# Changing a nanobody's interface with a Moraxella winged helix-turn-helix protein

The target is a winged helix-turn-helix domain-containing protein from Moraxella, possibly represented here by only one of its domains.

Target sequence: MTQNQQILDYLMAGNTITPLEALERFGCFSLAARVYELKNTHGKPIQSKLIELPNGKRCAQYWLDRDYIAITSLKDQMGVNGVKSV

The site is mostly helical, with small contributions from a strand and nearby loops. The binder is a nanobody.

Starting nanobody sequence: QVQLQESGGGLVQAGGSLRLSCTTSGRTSSISALSWFRQAPGEEREFVGAIALRIDFTYYADSVKGRFTISRDNAKNTFYLQMNSLKTEDTAVYYCAAIVYDDYGNPGNNITYWGQGTQVTVSS

Computed backbone of the complex, before any changes:
Amino acid sequence: MTQNQQILDYLMAGNTITPLEALERFGCFSLAARVYELKNTHGKPIQSKLIELPNGKRCAQYWLDRDYIAITSLKDQMGVNGVKSV
Amino acid sequence: QVQLQESGGGLVQAGGSLRLSCTTSGRTSSISALSWFRQAPGEEREFVGAIALRIDFTYYADSVKGRFTISRDNAKNTFYLQMNSLKTEDTAVYYCAAIVYDDYGNPGNNITYWGQGTQVTVSS
């Protein structure tokens, strides 16, 4: 599984992610590069903002919009429901 | 508490265009997303496209990208599917579906409301 896919799956679960979390969870040293690829190559509507950490430094935080997650989950459910009809 | 009514289906020749409408009623302000699905005879219902309303983001299945466009008219509580360059494989019953969250807005706690469907037939 690629780092892009690991990060995408994490965001699709409704989580936010910061560079430190990406390093700790996935060994990802450049979250900004993975987000750029997900946004521009794969068309994922990842949102971002700057947050202040407890040590006073700032970093980016990323997430997927709730409505996008809900639509995509419905699309996947329709496929699963069709398969399960047996 | 949300009702959906599709309209605008019909018979059209390949290469032609058709615009479907999905008129919403009831608690329409609670709708967070609107999507279009289609089902051909003997096949499973498949995703066509959708709009995430809060971020005004539309996306489409690869099979229709570049040919179909979703739009909306908030004053009429209506969403549209503009279908251009129609092909015989686009023949299906088209359904709209609205996603509504519970009062707490939790992503895992949503309800999907479906319309009755409208038939689109593309002849060669």

Residues are numbered sequentially along each chain, without an antibody numbering scheme, and belong to the nanobody unless marked as the target's.

One end of the site is charged, with target Asp65, Arg66 and Asp67. The rest is largely hydrophobic, including target Pro45, Tyr68, Ala70, Ile71, Leu74 and Met78, with polar groups at target Thr72 and Lys75. The starting nanobody covers the charged end and the middle with its binding loops, CDR1, CDR2 and CDR3, while its framework meets the far end.

Each candidate is compared with the working design, the best so far, which is initially the starting nanobody. All structures are predictions, and all outcomes are calculated from their interfaces rather than measured.

## Valine in place of Arg54, threonine in place of Ile99, histidine in place of Tyr101

Together, these changes are computed to be unfavorable. Val54 in CDR2 cannot keep arginine's salt bridge to target Asp65. In CDR3, Thr99 only grazes the helix, where isoleucine rests against target Ala70, Ile71 and Leu74. His101 hydrogen-bonds to target Arg66 and Asp67, apparently too little compensation, although the three effects cannot be separated.

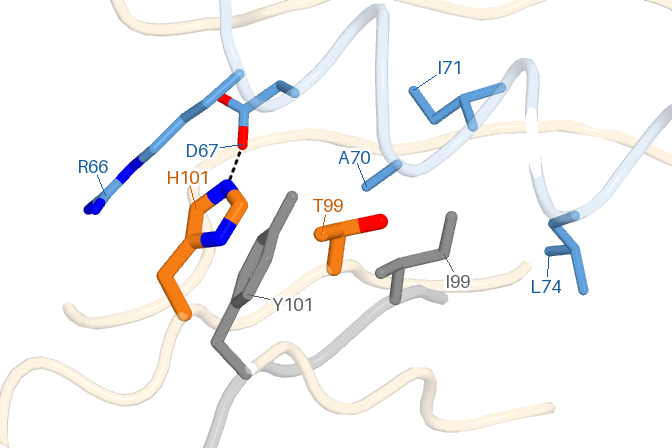
Histidine in place of Tyr101 and threonine in place of Ile99 near target Arg66, Asp67 and Ile71, with old side chains gray, new ones orange and target residues blue. Only one of the repeated predictions is pictured each time, with dashes for its possible hydrogen bonds; only those that persist from model to model count as bonds in the text.

## Proline in place of Ser35, tyrosine in place of Ala50, alanine in place of Thr112

The calculation strongly disfavors this candidate and finds no reliable placement for it. In the working design, Ala50 lies against target Ile71, while Thr112 and, marginally, Ser35 meet target Leu74. Tyrosine may crowd the helix, or proline may distort the nanobody's backbone, but neither is tested alone.

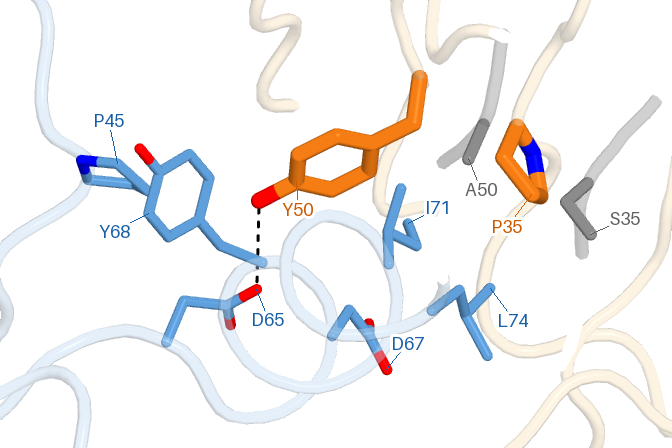
Tyrosine in place of Ala50 and proline in place of Ser35, with target Tyr68, Ile71 and Leu74.

## Valine in place of Leu53

With valine here, the modelled interaction gets weaker. Both versions of this CDR2 residue make only glancing contact with target Asp67, so the contacts do not explain the loss.

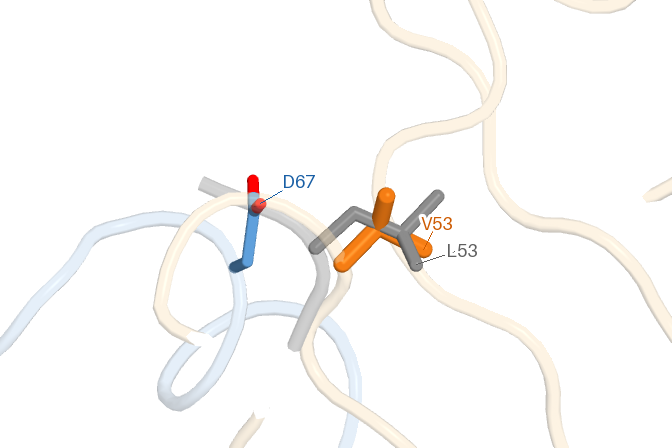
Valine in place of Leu53, beside target Asp67.

## Isoleucine in place of Asn110

This CDR3 change is predicted to destabilize the complex. Isoleucine, like asparagine, only brushes target Ala70, so the more hydrophobic side chain finds no new packing.

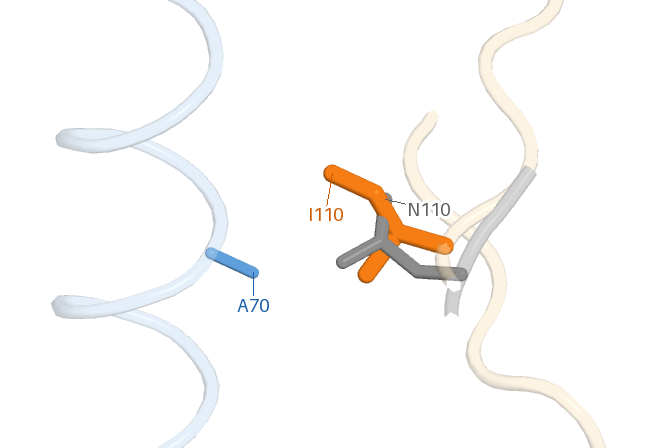
Isoleucine in place of Asn110, beside target Ala70.

## Proline in place of Thr112

Proline is favored by the calculation and enters the working design. Like threonine, it sits against target Leu74. Elsewhere, Ser32, Ser35 and Ala52 gain packing against target Asp67, Ile71 and Tyr68, respectively, while Tyr59 and Ile99 give some up. Proline restricts backbone rotation, so it may act by adjusting how the end of CDR3 seats the nanobody.

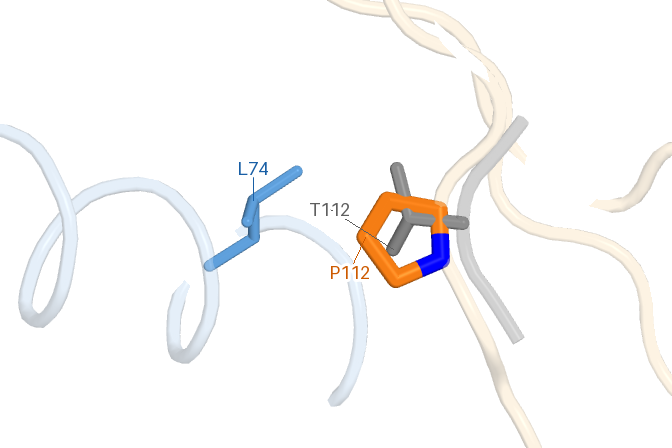
Proline in place of Thr112, beside target Leu74.

## Arginine in place of Ala52, serine in place of Arg54, alanine in place of Asn110

This combination is computed to be highly unfavorable, and its position on the target is uncertain. It puts a long, charged side chain where Ala52 fits against target Asp67 and Tyr68, and removes the arginine that pairs with target Asp65. Either could be costly, as could the loss of the peripheral Asn110.

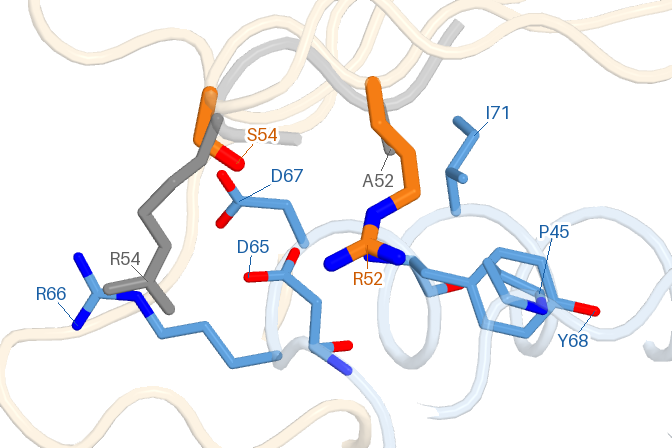
Arginine in place of Ala52 and serine in place of Arg54, laid onto the earlier design's pose near target Asp65, Arg66, Asp67 and Tyr68.

## Asparagine in place of Arg54 and Ile99, threonine in place of Tyr101

The modelled interaction gets much weaker. Asn54 and Thr101 have no consistent partners, whereas their predecessors hold target Asp65 and Arg66. Asn99 keeps target Ile71 but loses target Leu74, and the nanobody shifts. Shortening both side chains at the charged end probably loosens that edge of the interface.

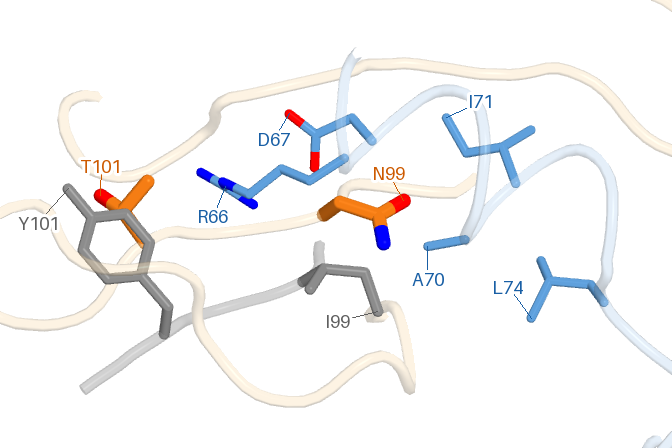
Asparagine in place of Ile99 and threonine in place of Tyr101, with target Arg66, Ile71 and Leu74.

## Tyrosine in place of Ser35

The calculation disfavors this CDR1 change. Serine meets target Ile71; tyrosine also hydrogen-bonds to that residue's backbone and reaches target Lys75 and Met78. However, the nanobody moves, and framework Phe37 and Arg45 lose target Leu74 and Met78, respectively. The larger side chain appears to win its contacts at its neighbors' expense.

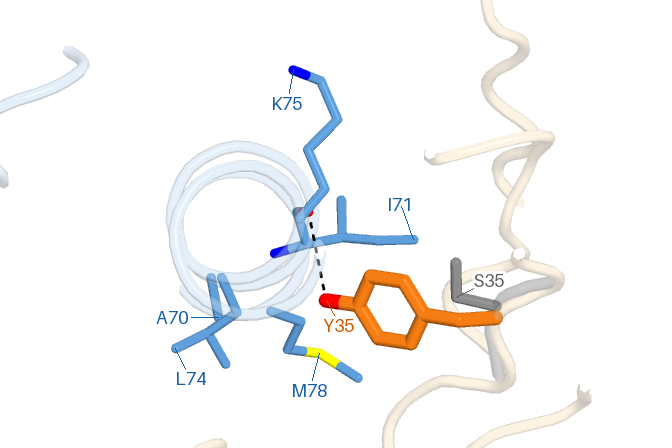
Tyrosine in place of Ser35 near target Ile71, Lys75 and Met78, with the old binder laid onto the new pose.

## Asparagine in place of Tyr59

Asparagine is predicted to destabilize the complex. Tyr59 in CDR2 lies against target Tyr68 and Lys75 and hydrogen-bonds to target Thr72. Asparagine can also form hydrogen bonds but seems too short here: it only skims the helix, and the nanobody settles differently.

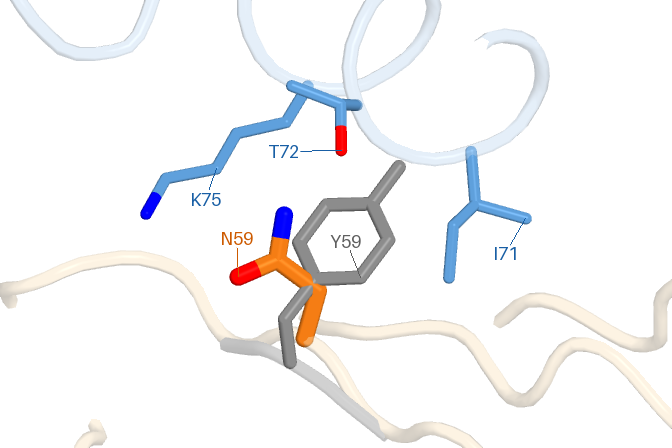
Asparagine in place of Tyr59, with target Ile71, Thr72 and Lys75.

## Valine in place of Ala33

This CDR1 change is computed to be very unfavorable. Alanine directly contacts target Ile71, and with valine no dependable arrangement of the complex emerges. There is probably too little room for a larger side chain.

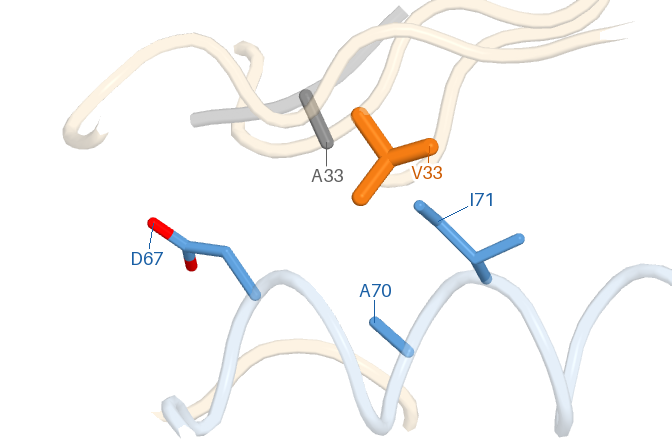
Valine in place of Ala33, with target Asp67, Ala70 and Ile71.

## Tryptophan in place of Tyr101

With tryptophan, the modelled interaction gets weaker. Either ring lies against target Arg66. Pro107 gains target Ile69, and Tyr59 trades target Lys75 for target Ile71, differences that offer no clear reason for the decline.

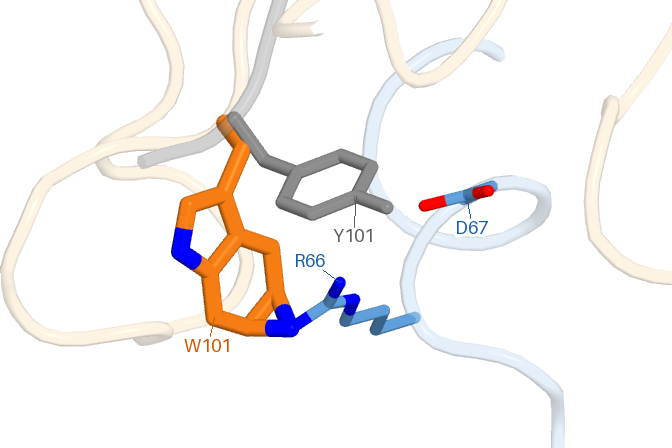
Tryptophan in place of Tyr101, with target Arg66 and Asp67.

## Aspartate in place of Ala33, isoleucine in place of Leu34, valine in place of Ile99

These changes are strongly disfavored by the calculation. Positions 33 and 99 lose their packing against target Ile71, position 34 loses its faint contact there, and the nanobody shifts. A larger, charged residue beside the hydrophobic helix face is a plausible cause, consistent with the result for Val33, but the other changes may contribute.

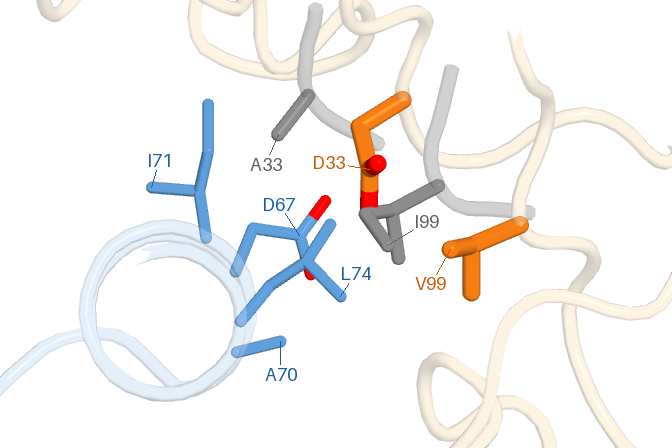
Valine in place of Ile99 and aspartate in place of Ala33, with target Asp67, Ile71 and Leu74.

## Methionine in place of Tyr59

Methionine is predicted to destabilize the complex greatly. It contacts target Tyr68, Ile71 and Thr72 but lacks tyrosine's hydrogen bond, and Ser32, Ser35 and Phe37 also lose contacts. Taken with the asparagine result, this suggests that the position benefits from both a rigid ring and a hydroxyl at its tip.

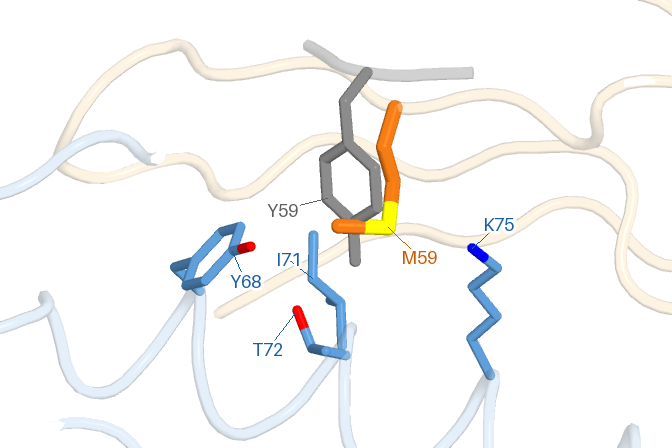
Methionine in place of Tyr59, with target Tyr68, Ile71, Thr72 and Lys75.

## Glycine in place of Asn110

Glycine is computed to be unfavorable. The marginal contact with target Ala70 disappears. Since isoleucine keeps that contact and is also disfavored, asparagine may matter more for the shape of CDR3 than for touching the target.

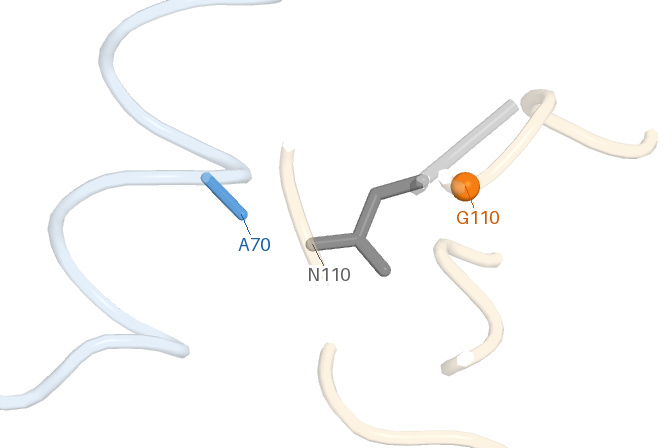
Glycine in place of Asn110, beside target Ala70.

## Lysine in place of Ala52

The calculation heavily disfavors lysine and cannot place the nanobody with confidence. Ala52 adjoins target Asp67 and Tyr68, so a positive charge might seem complementary. The result, like that of the arginine-containing candidate, instead suggests that a long, charged side chain is hard to accommodate here.

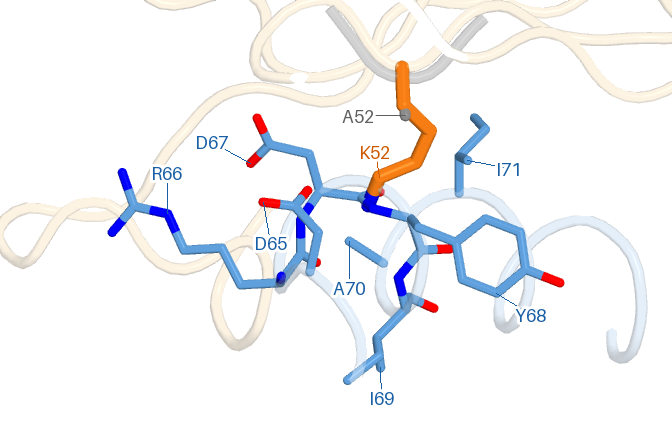
Lysine in place of Ala52, laid onto the earlier design's pose near target Asp65, Asp67 and Tyr68.

## Glutamate in place of Tyr101

The modelled interaction becomes far weaker. Tyrosine's packing against target Arg66 is lost, and the new carboxylate lies close to target Asp67. Repulsion between these negative charges probably adds to the cost.

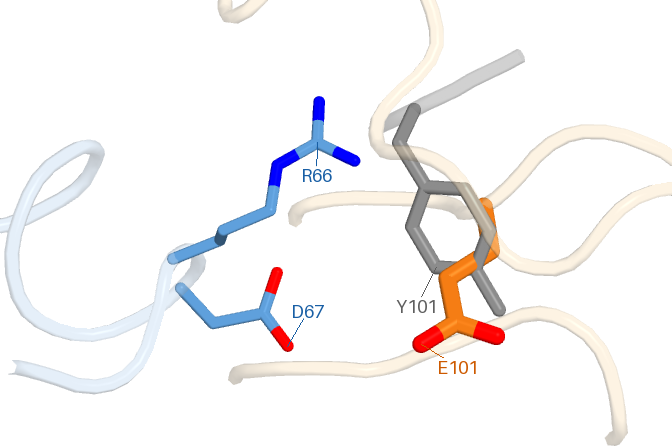
Glutamate in place of Tyr101, with target Arg66 and Asp67.

## Leucine in place of Ala52, aspartate in place of Asn106, threonine in place of Pro112

This set is predicted to stabilize the complex, and all three changes pass into the working design. Leu52 keeps alanine's contacts with target Asp67 and Tyr68 and extends to target Asp65. Position 106 has no lasting target contact before or after, and the restored Thr112 only grazes target Leu74. Elsewhere, Ser32 gains a hydrogen bond to target Asp67, and Phe47 meets target Ile71 as Ala33 and Ser35 leave it.

Leucine may fill space without the cost of burying a charge, but its contribution is not isolated. Nor does this candidate show that giving up Pro112 helps in itself.

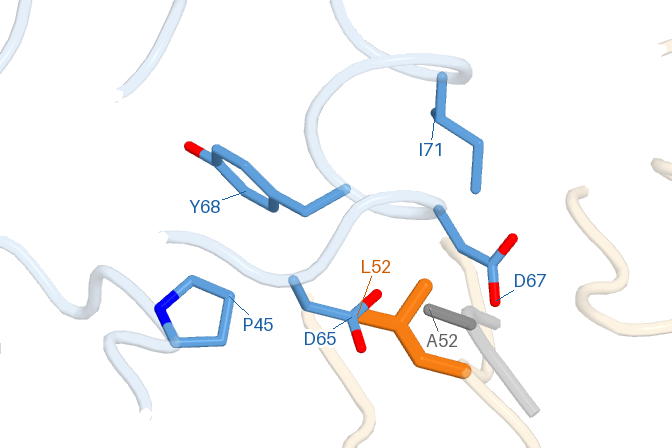
Leucine in place of Ala52, with target Asp65, Asp67 and Tyr68.

## Glutamine in place of Tyr101

Glutamine is computed to be roughly neutral, so the working design keeps tyrosine. Both residues lie against target Arg66 and hydrogen-bond to target Asp67. Glutamine also bonds to the backbone of target Arg66, and the backbone of Asp102 gains a bond to that arginine. In this setting, an uncharged amide can apparently stand in for the aromatic side chain.

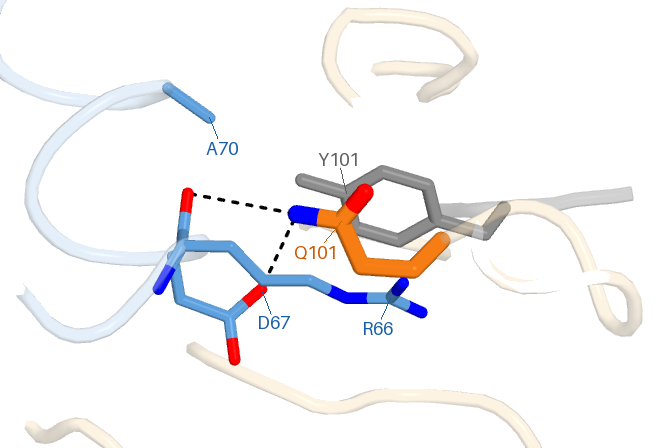
Glutamine in place of Tyr101, with target Arg66, Asp67 and Ala70.

## Proline in place of Ile99

With proline, the modelled interaction gets stronger, and the change is kept. In the working design, Ile99 now only skims the helix, whereas Pro99 fits against target Ala70 and Ile71. Ser35 and Ala50 also gain contact with target Ile71, and Ile55 with target Pro45, although Leu52 loses target Asp65. The compact ring may let the loops settle more closely around the helix.

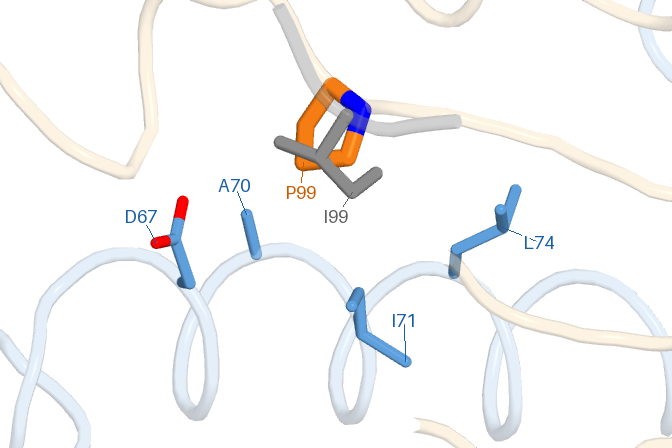
Proline in place of Ile99, with target Asp67, Ala70, Ile71 and Leu74.

## Leucine in place of Ala52, proline in place of Ile99, aspartate in place of Asn106

The best design overall differs from the start by these three changes. It is computed to be far more favorable than the starting nanobody, and its interface is predicted with confidence.

Final nanobody sequence: QVQLQESGGGLVQAGGSLRLSCTTSGRTSSISALSWFRQAPGEEREFVGAILLRIDFTYYADSVKGRFTISRDNAKNTFYLQMNSLKTEDTAVYYCAAPVYDDYGDPGNNITYWGQGTQVTVSS

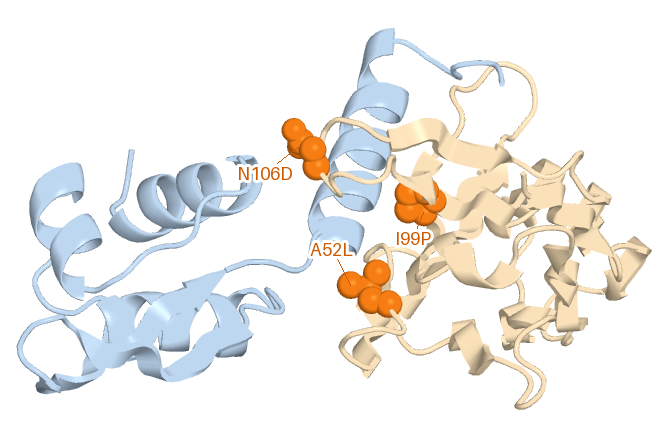
The whole final complex, with the target pale blue, the binder pale orange and the side chains that differ from the start as orange spheres.

## What the predictions favor against this target

The predictions favor a close, largely nonpolar fit along the helix. Small residues at 35 and 50, with proline at 99, surround target Ile71. Framework Phe37, Phe47 and Trp114, never varied here, together cover target Leu74, Lys75 and Met78. In CDR2, position 52 accepts alanine or leucine, and position 59 is best served by tyrosine, which combines packing against target Tyr68 with a hydrogen bond to target Thr72. Proline at 112 is favored as a single change but is untested alongside the final ones.

At the charged end, the favored designs keep Arg54 opposite target Asp65, although it is only ever replaced in combination. Ser32 and an uncharged hydrogen-bonding residue at 101, tyrosine or glutamine, suit target Asp67.

The predictions argue against added bulk at 33 and 35, a long positive side chain at 52, and glutamate or tryptophan at 101. They also favor keeping Leu53 and Asn110, even though both make little contact with the target.